User: The target is L-threonylcarbamoyladenylate synthase from Candidatus Saccharibacteria.

Target sequence: MPQLFTSVNNDELINILNGGGIGVLPTDTVYGLVARAADPAVIQKMYDTKKRASQPGTLIASSINDLAKLGLDSNQLSLAAKFWPGQISVVVNADNVATYLKQTRDNLAVRIPDDPSLSRLLAQTGPLMTTSANVPGRPISSTITEAKAYFGDKVDFYVDGGTITNNQPSTIIGLDEHANIIIFRRGAVDIDRLFTK

Starting antibody Fv: VH: EVQLQQSGPELVKPGASVKISCKASGYTFTDSDMNWVKQSHGKNLEWIGLIEEIFGQTRYNQKFKGKATLTVDKSSRTAYMELLSLTSEDSAVYYCARPGLEQEDPFVWGAGTTVTVSS VL: DIQMTQTTSSLSASLGDRVTISCRASQDIKGNLHWYQQKPDGTVNLLIFYADYLQSGVPSRFSGSGSGTDYSLTISNLEQEDIATYFCQQVYRDPYTFGGGTKLEIK

Model: All structures and binding effects here are inferred by computation, not observed.

User: Numbering each chain sequentially, what does the first step, heavy-chain F55L with light-chain Y50K, do?

Model: Heavy-chain F55 rests on target V91, N107 and F184. Light-chain Y50 lies against target K51, V135 and P136 and hydrogen-bonds to the K51 backbone. The mutant is a much poorer predicted binder, with no reliable placement on the target. Losing both aromatic rings and putting a positive charge near K51 could each contribute.

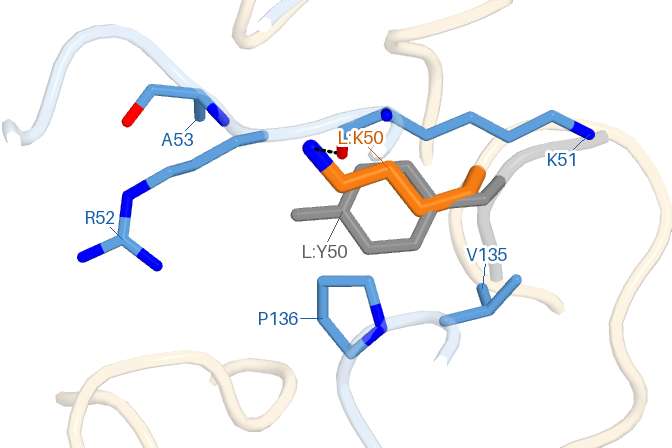
Light-chain Y50K near target K51, V135 and P136, with the old side chain gray, the new one orange and target residues blue. These views use one predicted model apiece and draw its polar contacts as dashes; some don't hold up in repeat predictions, and the text doesn't count them.

User: What about light-chain Y92F/Y96R?

Model: In CDR-L3, Y92 grazes target Q44, D48, A53 and S54, while Y96 hydrogen-bonds to S54. This pair is a poorer predicted binder than the template, still the starting design. F92 has no stable contact, R96 only brushes S54, and light-chain L54 loses its backbone hydrogen bond to target R138. The tyrosine hydroxyls may suit this polar edge better.

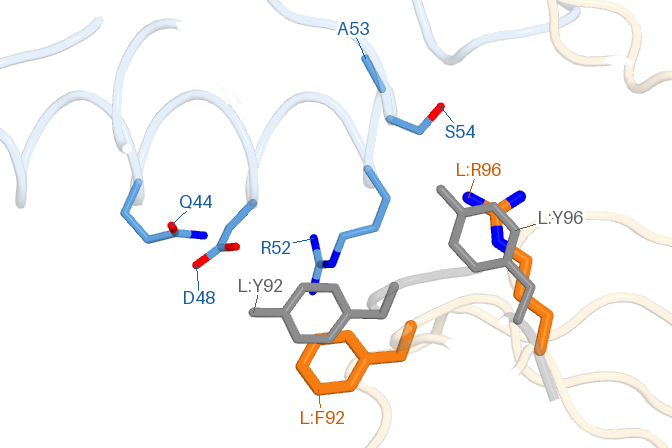
Light-chain Y92F/Y96R beside target Q44, D48, A53 and S54.

User: And heavy-chain Q103S with light-chain G31E?

Model: Q103, in CDR-H3, leans on target P139, and G31, in CDR-L1, just reaches target K51. The result is a better predicted binder and becomes the template. S103 lightly touches target G137 and R138, E31 remains at the fringe of K51, and heavy-chain D31 loses its salt bridge to target R105. These contacts do not explain the gain, though added negative charge may suit this basic surface.

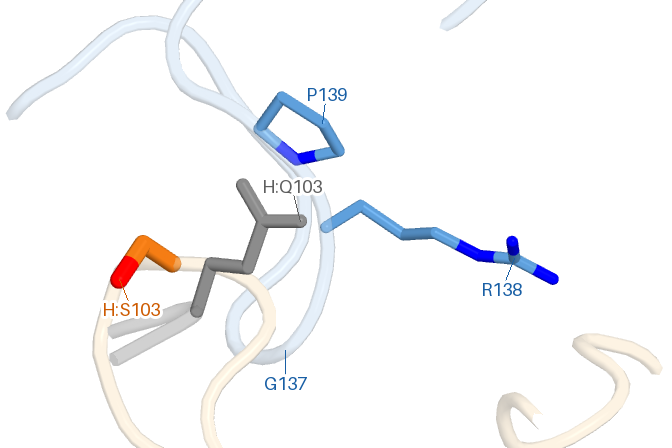
Heavy-chain Q103S beside target G137, R138 and P139.

User: How does heavy-chain Q57H/F107G fare?

Model: Q57, in CDR-H2, lies against target R105 and hydrogen-bonds to the side chain and backbone of target D106. F107 has no regular target contact. Together the mutations give a poorer predicted binder. H57 trades those interactions for a hydrogen bond to the target T104 backbone. G107 stays clear of the target, but removing the ring may loosen CDR-H3.

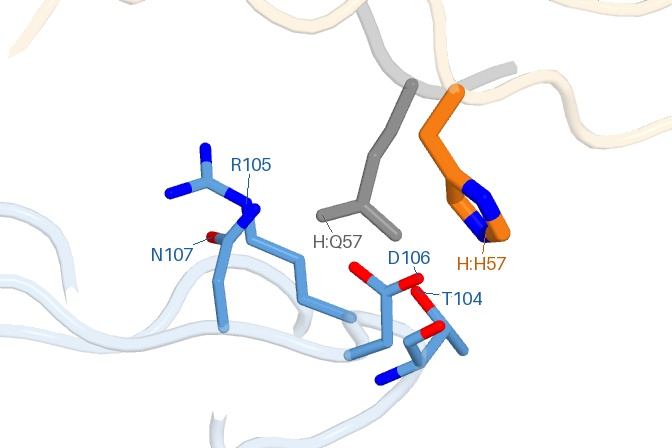
Heavy-chain Q57H near target T104, R105 and D106.

User: Suppose heavy-chain Q57H is paired with S32A on the same chain.

Model: S32, in CDR-H1, does not consistently touch the target, while Q57 engages target R105 and D106. This too is a poorer predicted binder. A32 makes no contact, and H57 keeps the R105 packing and a D106 hydrogen bond but misses the D106 backbone. Light-chain Y96 also lets go of target S54. Which mutation is responsible is unclear.

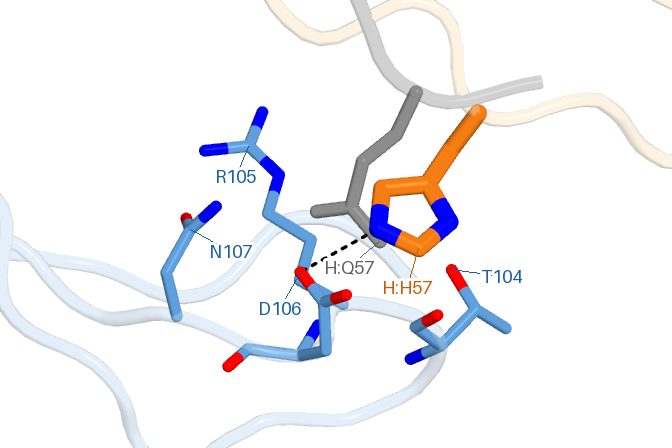
Heavy-chain Q57H alongside target R105, D106 and N107.

User: What happens with heavy-chain D33L/I54V?

Model: D33, in CDR-H1, hydrogen-bonds to target Q55, and I54, in CDR-H2, sits on target F184. The template gives rise to a poorer predicted binder here, and stays unchanged. V54 still reaches F184, but L33 can only lean on Q55, and the bond from light-chain Y96 to target S54 disappears. The Q55 amide probably prefers a polar partner.

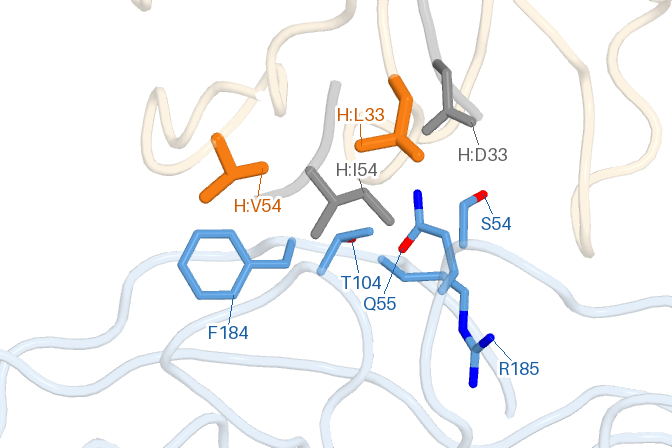
Heavy-chain D33L/I54V with target Q55 and F184.

User: And heavy-chain Q57H/P106G?

Model: Q57 contacts target R105 and D106, whereas P106, in CDR-H3, has no lasting contact. The combination is a far poorer predicted binder. H57 packs and hydrogen-bonds with D106 but leaves R105, and G106 stays off the target. Glycine could make the loop more flexible, but the contacts hardly account for so large a drop.

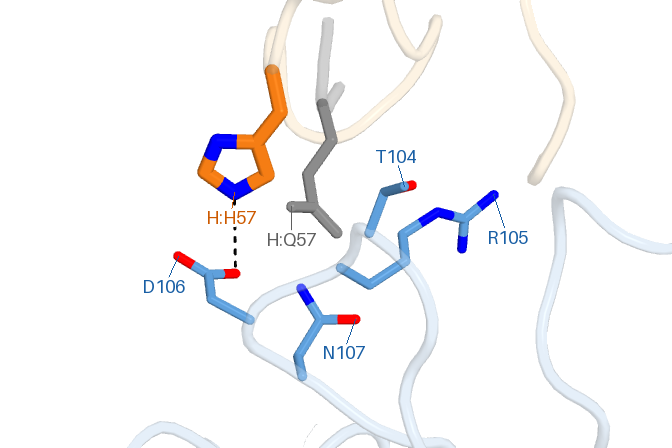
Heavy-chain Q57H next to target R105 and D106.

User: What does light-chain N32Q/Y50R do?

Model: N32 skims target K51 and R52. Y50, in CDR-L2, covers target K51, V135 and P136 and bonds to the K51 backbone. This is a much poorer predicted binder, even though Q32 settles against K51 and R52 and hydrogen-bonds to the target A53 backbone. R50 keeps the K51 bond but loses P136. As with lysine earlier, a flexible cation seems a weak substitute for a flat ring here, although neither mutation appears alone.

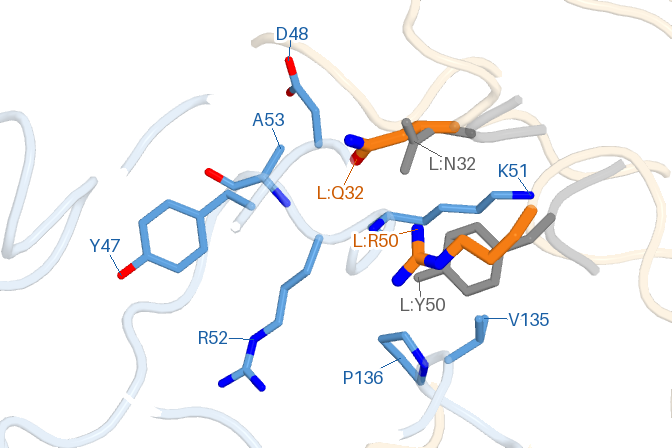
Light-chain N32Q/Y50R among target K51, R52, A53, V135 and P136.

User: How about light-chain L54V/Y92A?

Model: The L54 backbone hydrogen-bonds to target R138, and Y92 brushes target D48. These smaller side chains make a far poorer predicted binder. V54 loses the bond, A92 only grazes target A53, and light-chain Y96 releases target S54. Because the R138 bond comes from the backbone, valine may act indirectly by shifting CDR-L2.

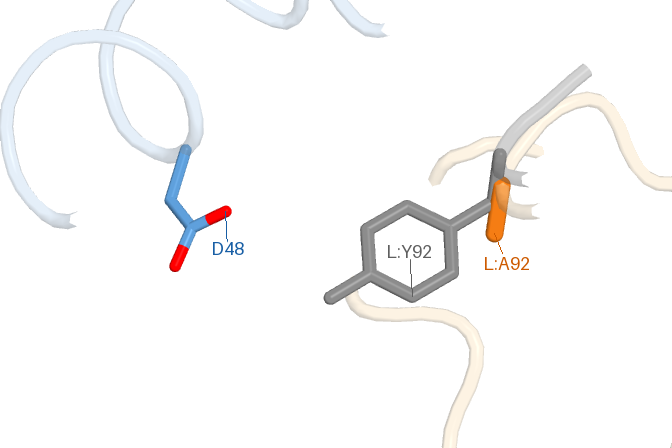
Light-chain Y92A near target D48.

User: Next is light-chain E31Y/F49L.

Model: E31 sits at the edge of target K51, and the framework residue F49 lies across target G137 and R138. The variant is a much poorer predicted binder, and no dependable complex emerges. Leucine may not cover that stretch of loop as a ring does, and Y31 adds bulk while removing a negative charge near K51.

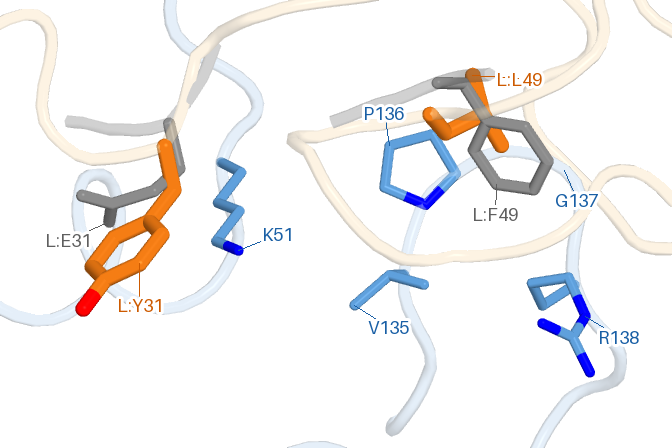
Light-chain E31Y/F49L with target K51, G137 and R138.

User: And light-chain F49H/Y53T?

Model: F49 covers target G137 and R138, and Y53 rests on V135 and R138 of the same loop. Again the outcome is a far poorer predicted binder whose position on the target is uncertain. Histidine is smaller and more polar than phenylalanine, and threonine is much shorter than tyrosine, so the pair probably removes much of the surface that holds this loop.

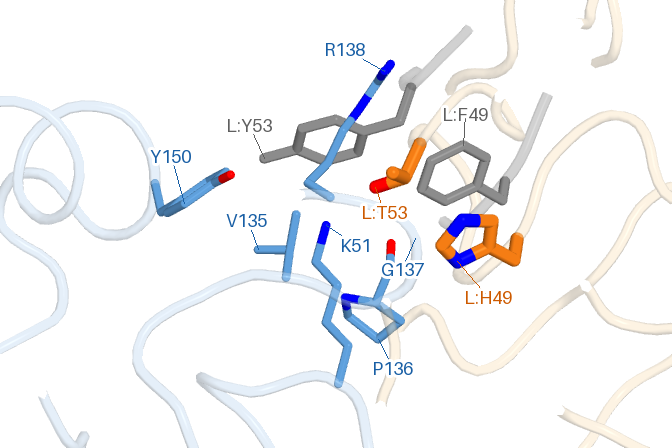
Light-chain F49H/Y53T against target V135, G137 and R138.

User: What comes of heavy-chain F55N/S103D?

Model: In the template, F55 nestles against target V91, R105 and F184, while S103 lightly touches target G137 and R138. The mutations yield a much poorer predicted binder. N55 merely brushes target N107, and D103 grazes target N134, R138 and I140 without forming a salt bridge. A small amide likely cannot fill the largely hydrophobic site, consistent with the earlier F55L pair.

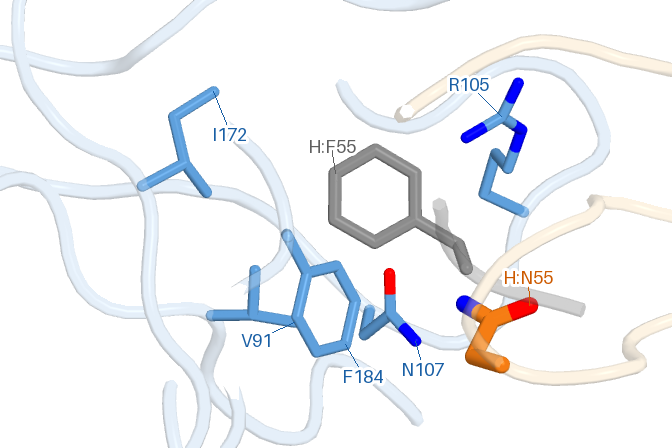
Heavy-chain F55N near target V91, R105, N107 and F184.

User: What about heavy-chain P99F/E104D?

Model: Both are in CDR-H3, where P99 has no stable target contact and E104 leans on target P139. This design is a better predicted binder and takes over as the template. D104 meets target R138 as well as P139, and heavy-chain S103 gains a backbone-to-backbone hydrogen bond with target G137, though light-chain Y96 loses its bond to target S54. F99 makes no consistent contact itself. The pair may reshape CDR-H3 to fit the target loop more closely.

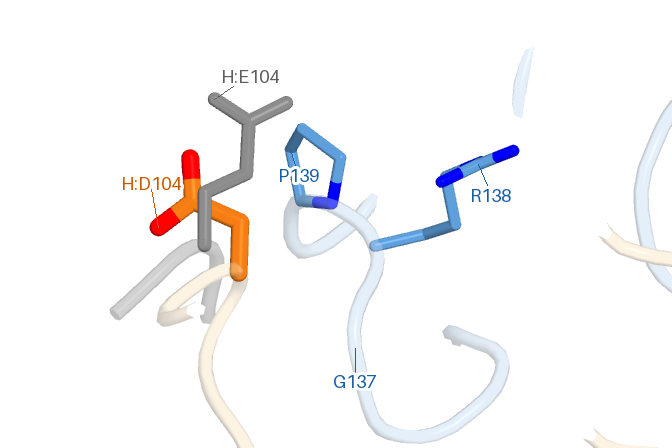
Heavy-chain E104D beside target G137, R138 and P139.

User: How does heavy-chain I54V/F107G do on that template?

Model: I54 now spans target F184 and R185, and F107 rests on target P136 and G137. The mutant is a far poorer predicted binder and sits differently on the target. V54 keeps only F184, G107 loses contact, and heavy-chain F55 leaves target R105 and I172. New interactions, including a salt bridge from heavy-chain D33 to R105, evidently do not compensate. Both steps containing F107G lose ground, suggesting that the ring supports CDR-H3.

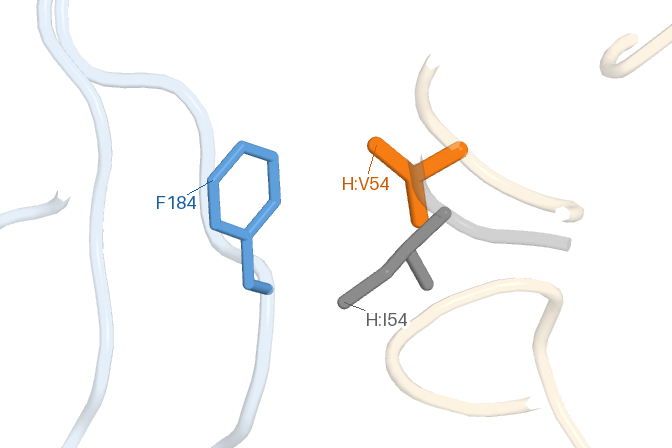
Heavy-chain I54V at target F184, with the old binder laid onto the new pose.

User: And heavy-chain I54V/P106G?

Model: I54 contacts target F184 and R185, and P106 stays off the target. This is about as good a predicted binder as the template, which is kept. V54 retains both contacts, and G106 makes none. CDR-H3 swaps interactions: heavy-chain G100 and L101 gain backbone bonds to target G137, while S103 loses its own and E102 loses a salt bridge to target R52. Valine thus seems tolerable at heavy-chain 54, which points to F107G as the likelier problem in the previous step.

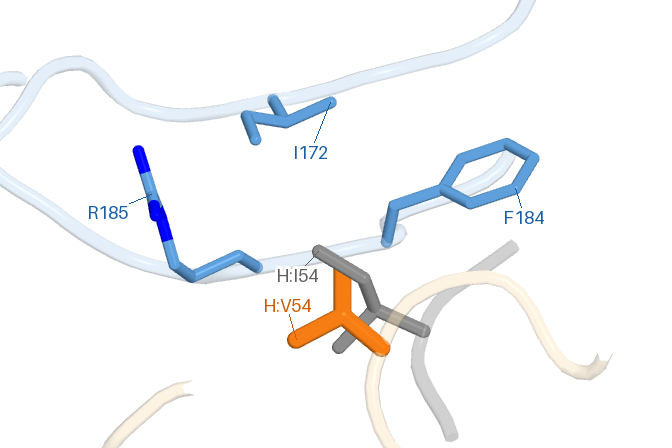
Heavy-chain I54V with target I172, F184 and R185.

User: What does heavy-chain R59K with light-chain F49I do?

Model: R59 lies along target S54 and T104, and F49 covers target G137 and R138. Their replacement produces a much poorer predicted binder. K59 only skims target A53, S54 and T104, so keeping the charge does not preserve the packing. I49 holds R138 but loses G137. Leucine, histidine and isoleucine at light-chain 49 all accompany large losses, hinting that phenylalanine's broad, nonpolar face matters, though each comes with another mutation.

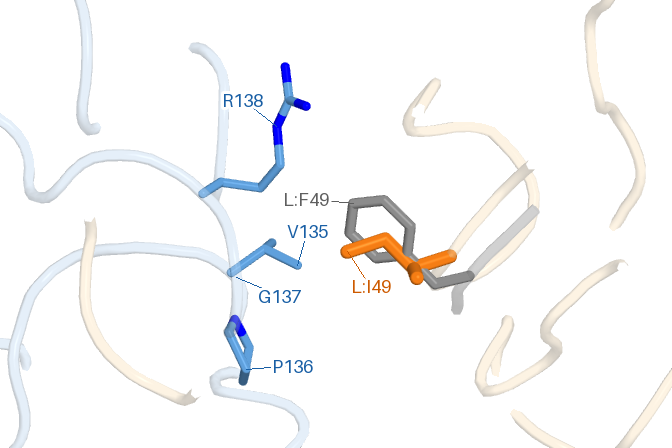
Light-chain F49I beside target G137 and R138.

User: How does heavy-chain Q57H/T58P turn out?

Model: In this template Q57 simply rests on target R105, and T58 has no regular contact. The pair is a better predicted binder and becomes the template. H57 packs against target T104 and R105 and hydrogen-bonds to T104, while P58 stays off the target. Heavy-chain K74 gains a bond to the target F184 backbone. In CDR-H3, F99 reaches target G137 and G100 takes over the backbone bond from S103, while the contacts of E102 with target R52 and D104 with target R138 are lost. Proline may set CDR-H2 in a shape that suits histidine, but the template also differs from the one in the earlier Q57H steps.

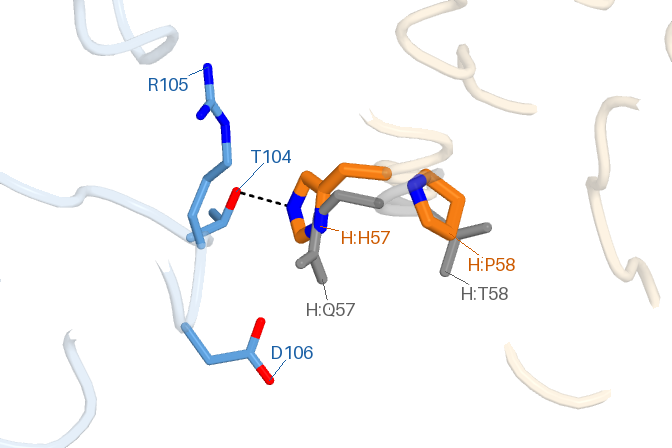
Heavy-chain Q57H/T58P near target T104, R105 and D106.

User: Which design is best overall?

Model: That last one, with heavy-chain Q57H/T58P/P99F/Q103S/E104D and light-chain G31E. It is a far better predicted binder than the start, and its interface is modelled with confidence.

Final sequence: VH: EVQLQQSGPELVKPGASVKISCKASGYTFTDSDMNWVKQSHGKNLEWIGLIEEIFGHPRYNQKFKGKATLTVDKSSRTAYMELLSLTSEDSAVYYCARFGLESDDPFVWGAGTTVTVSS VL: DIQMTQTTSSLSASLGDRVTISCRASQDIKENLHWYQQKPDGTVNLLIFYADYLQSGVPSRFSGSGSGTDYSLTISNLEQEDIATYFCQQVYRDPYTFGGGTKLEIK

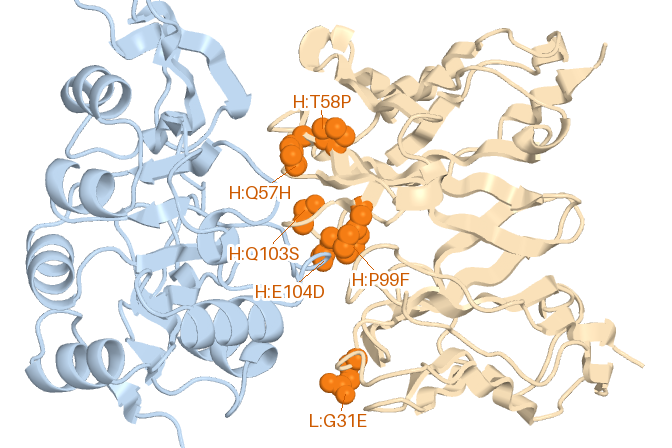
The whole final complex, with the target pale blue, the binder pale orange and side chains that differ from the start as orange spheres.

User: So what does this target want from a binder?

Model: The predictions favor aromatic cover in two places. Heavy-chain F55 fills the site formed by target V91, R105, I172 and F184, helped by isoleucine or valine at heavy-chain 54. Light-chain F49, Y50 and Y53 cover the target loop from V135 to R138, and light-chain L54 bonds to R138. CDR-H3 meets the same loop largely through backbone hydrogen bonds, in a shape associated with heavy-chain F99, S103 and D104.

Around these sites, the models favor matched polar partners. Heavy-chain D31, E52 and E102 form salt bridges with target R52, R105 and R185, respectively, and light-chain K30 with target D48. Heavy-chain D33 bonds to target Q55, while heavy-chain H57, next to P58, joins R59 at target T104.

The predictions disfavor shrinking the key aromatics, placing a positive charge at light-chain 50, making heavy-chain 33 hydrophobic or reducing heavy-chain F107 to glycine. Since every step changes two residues, these preferences are inferences from pairs.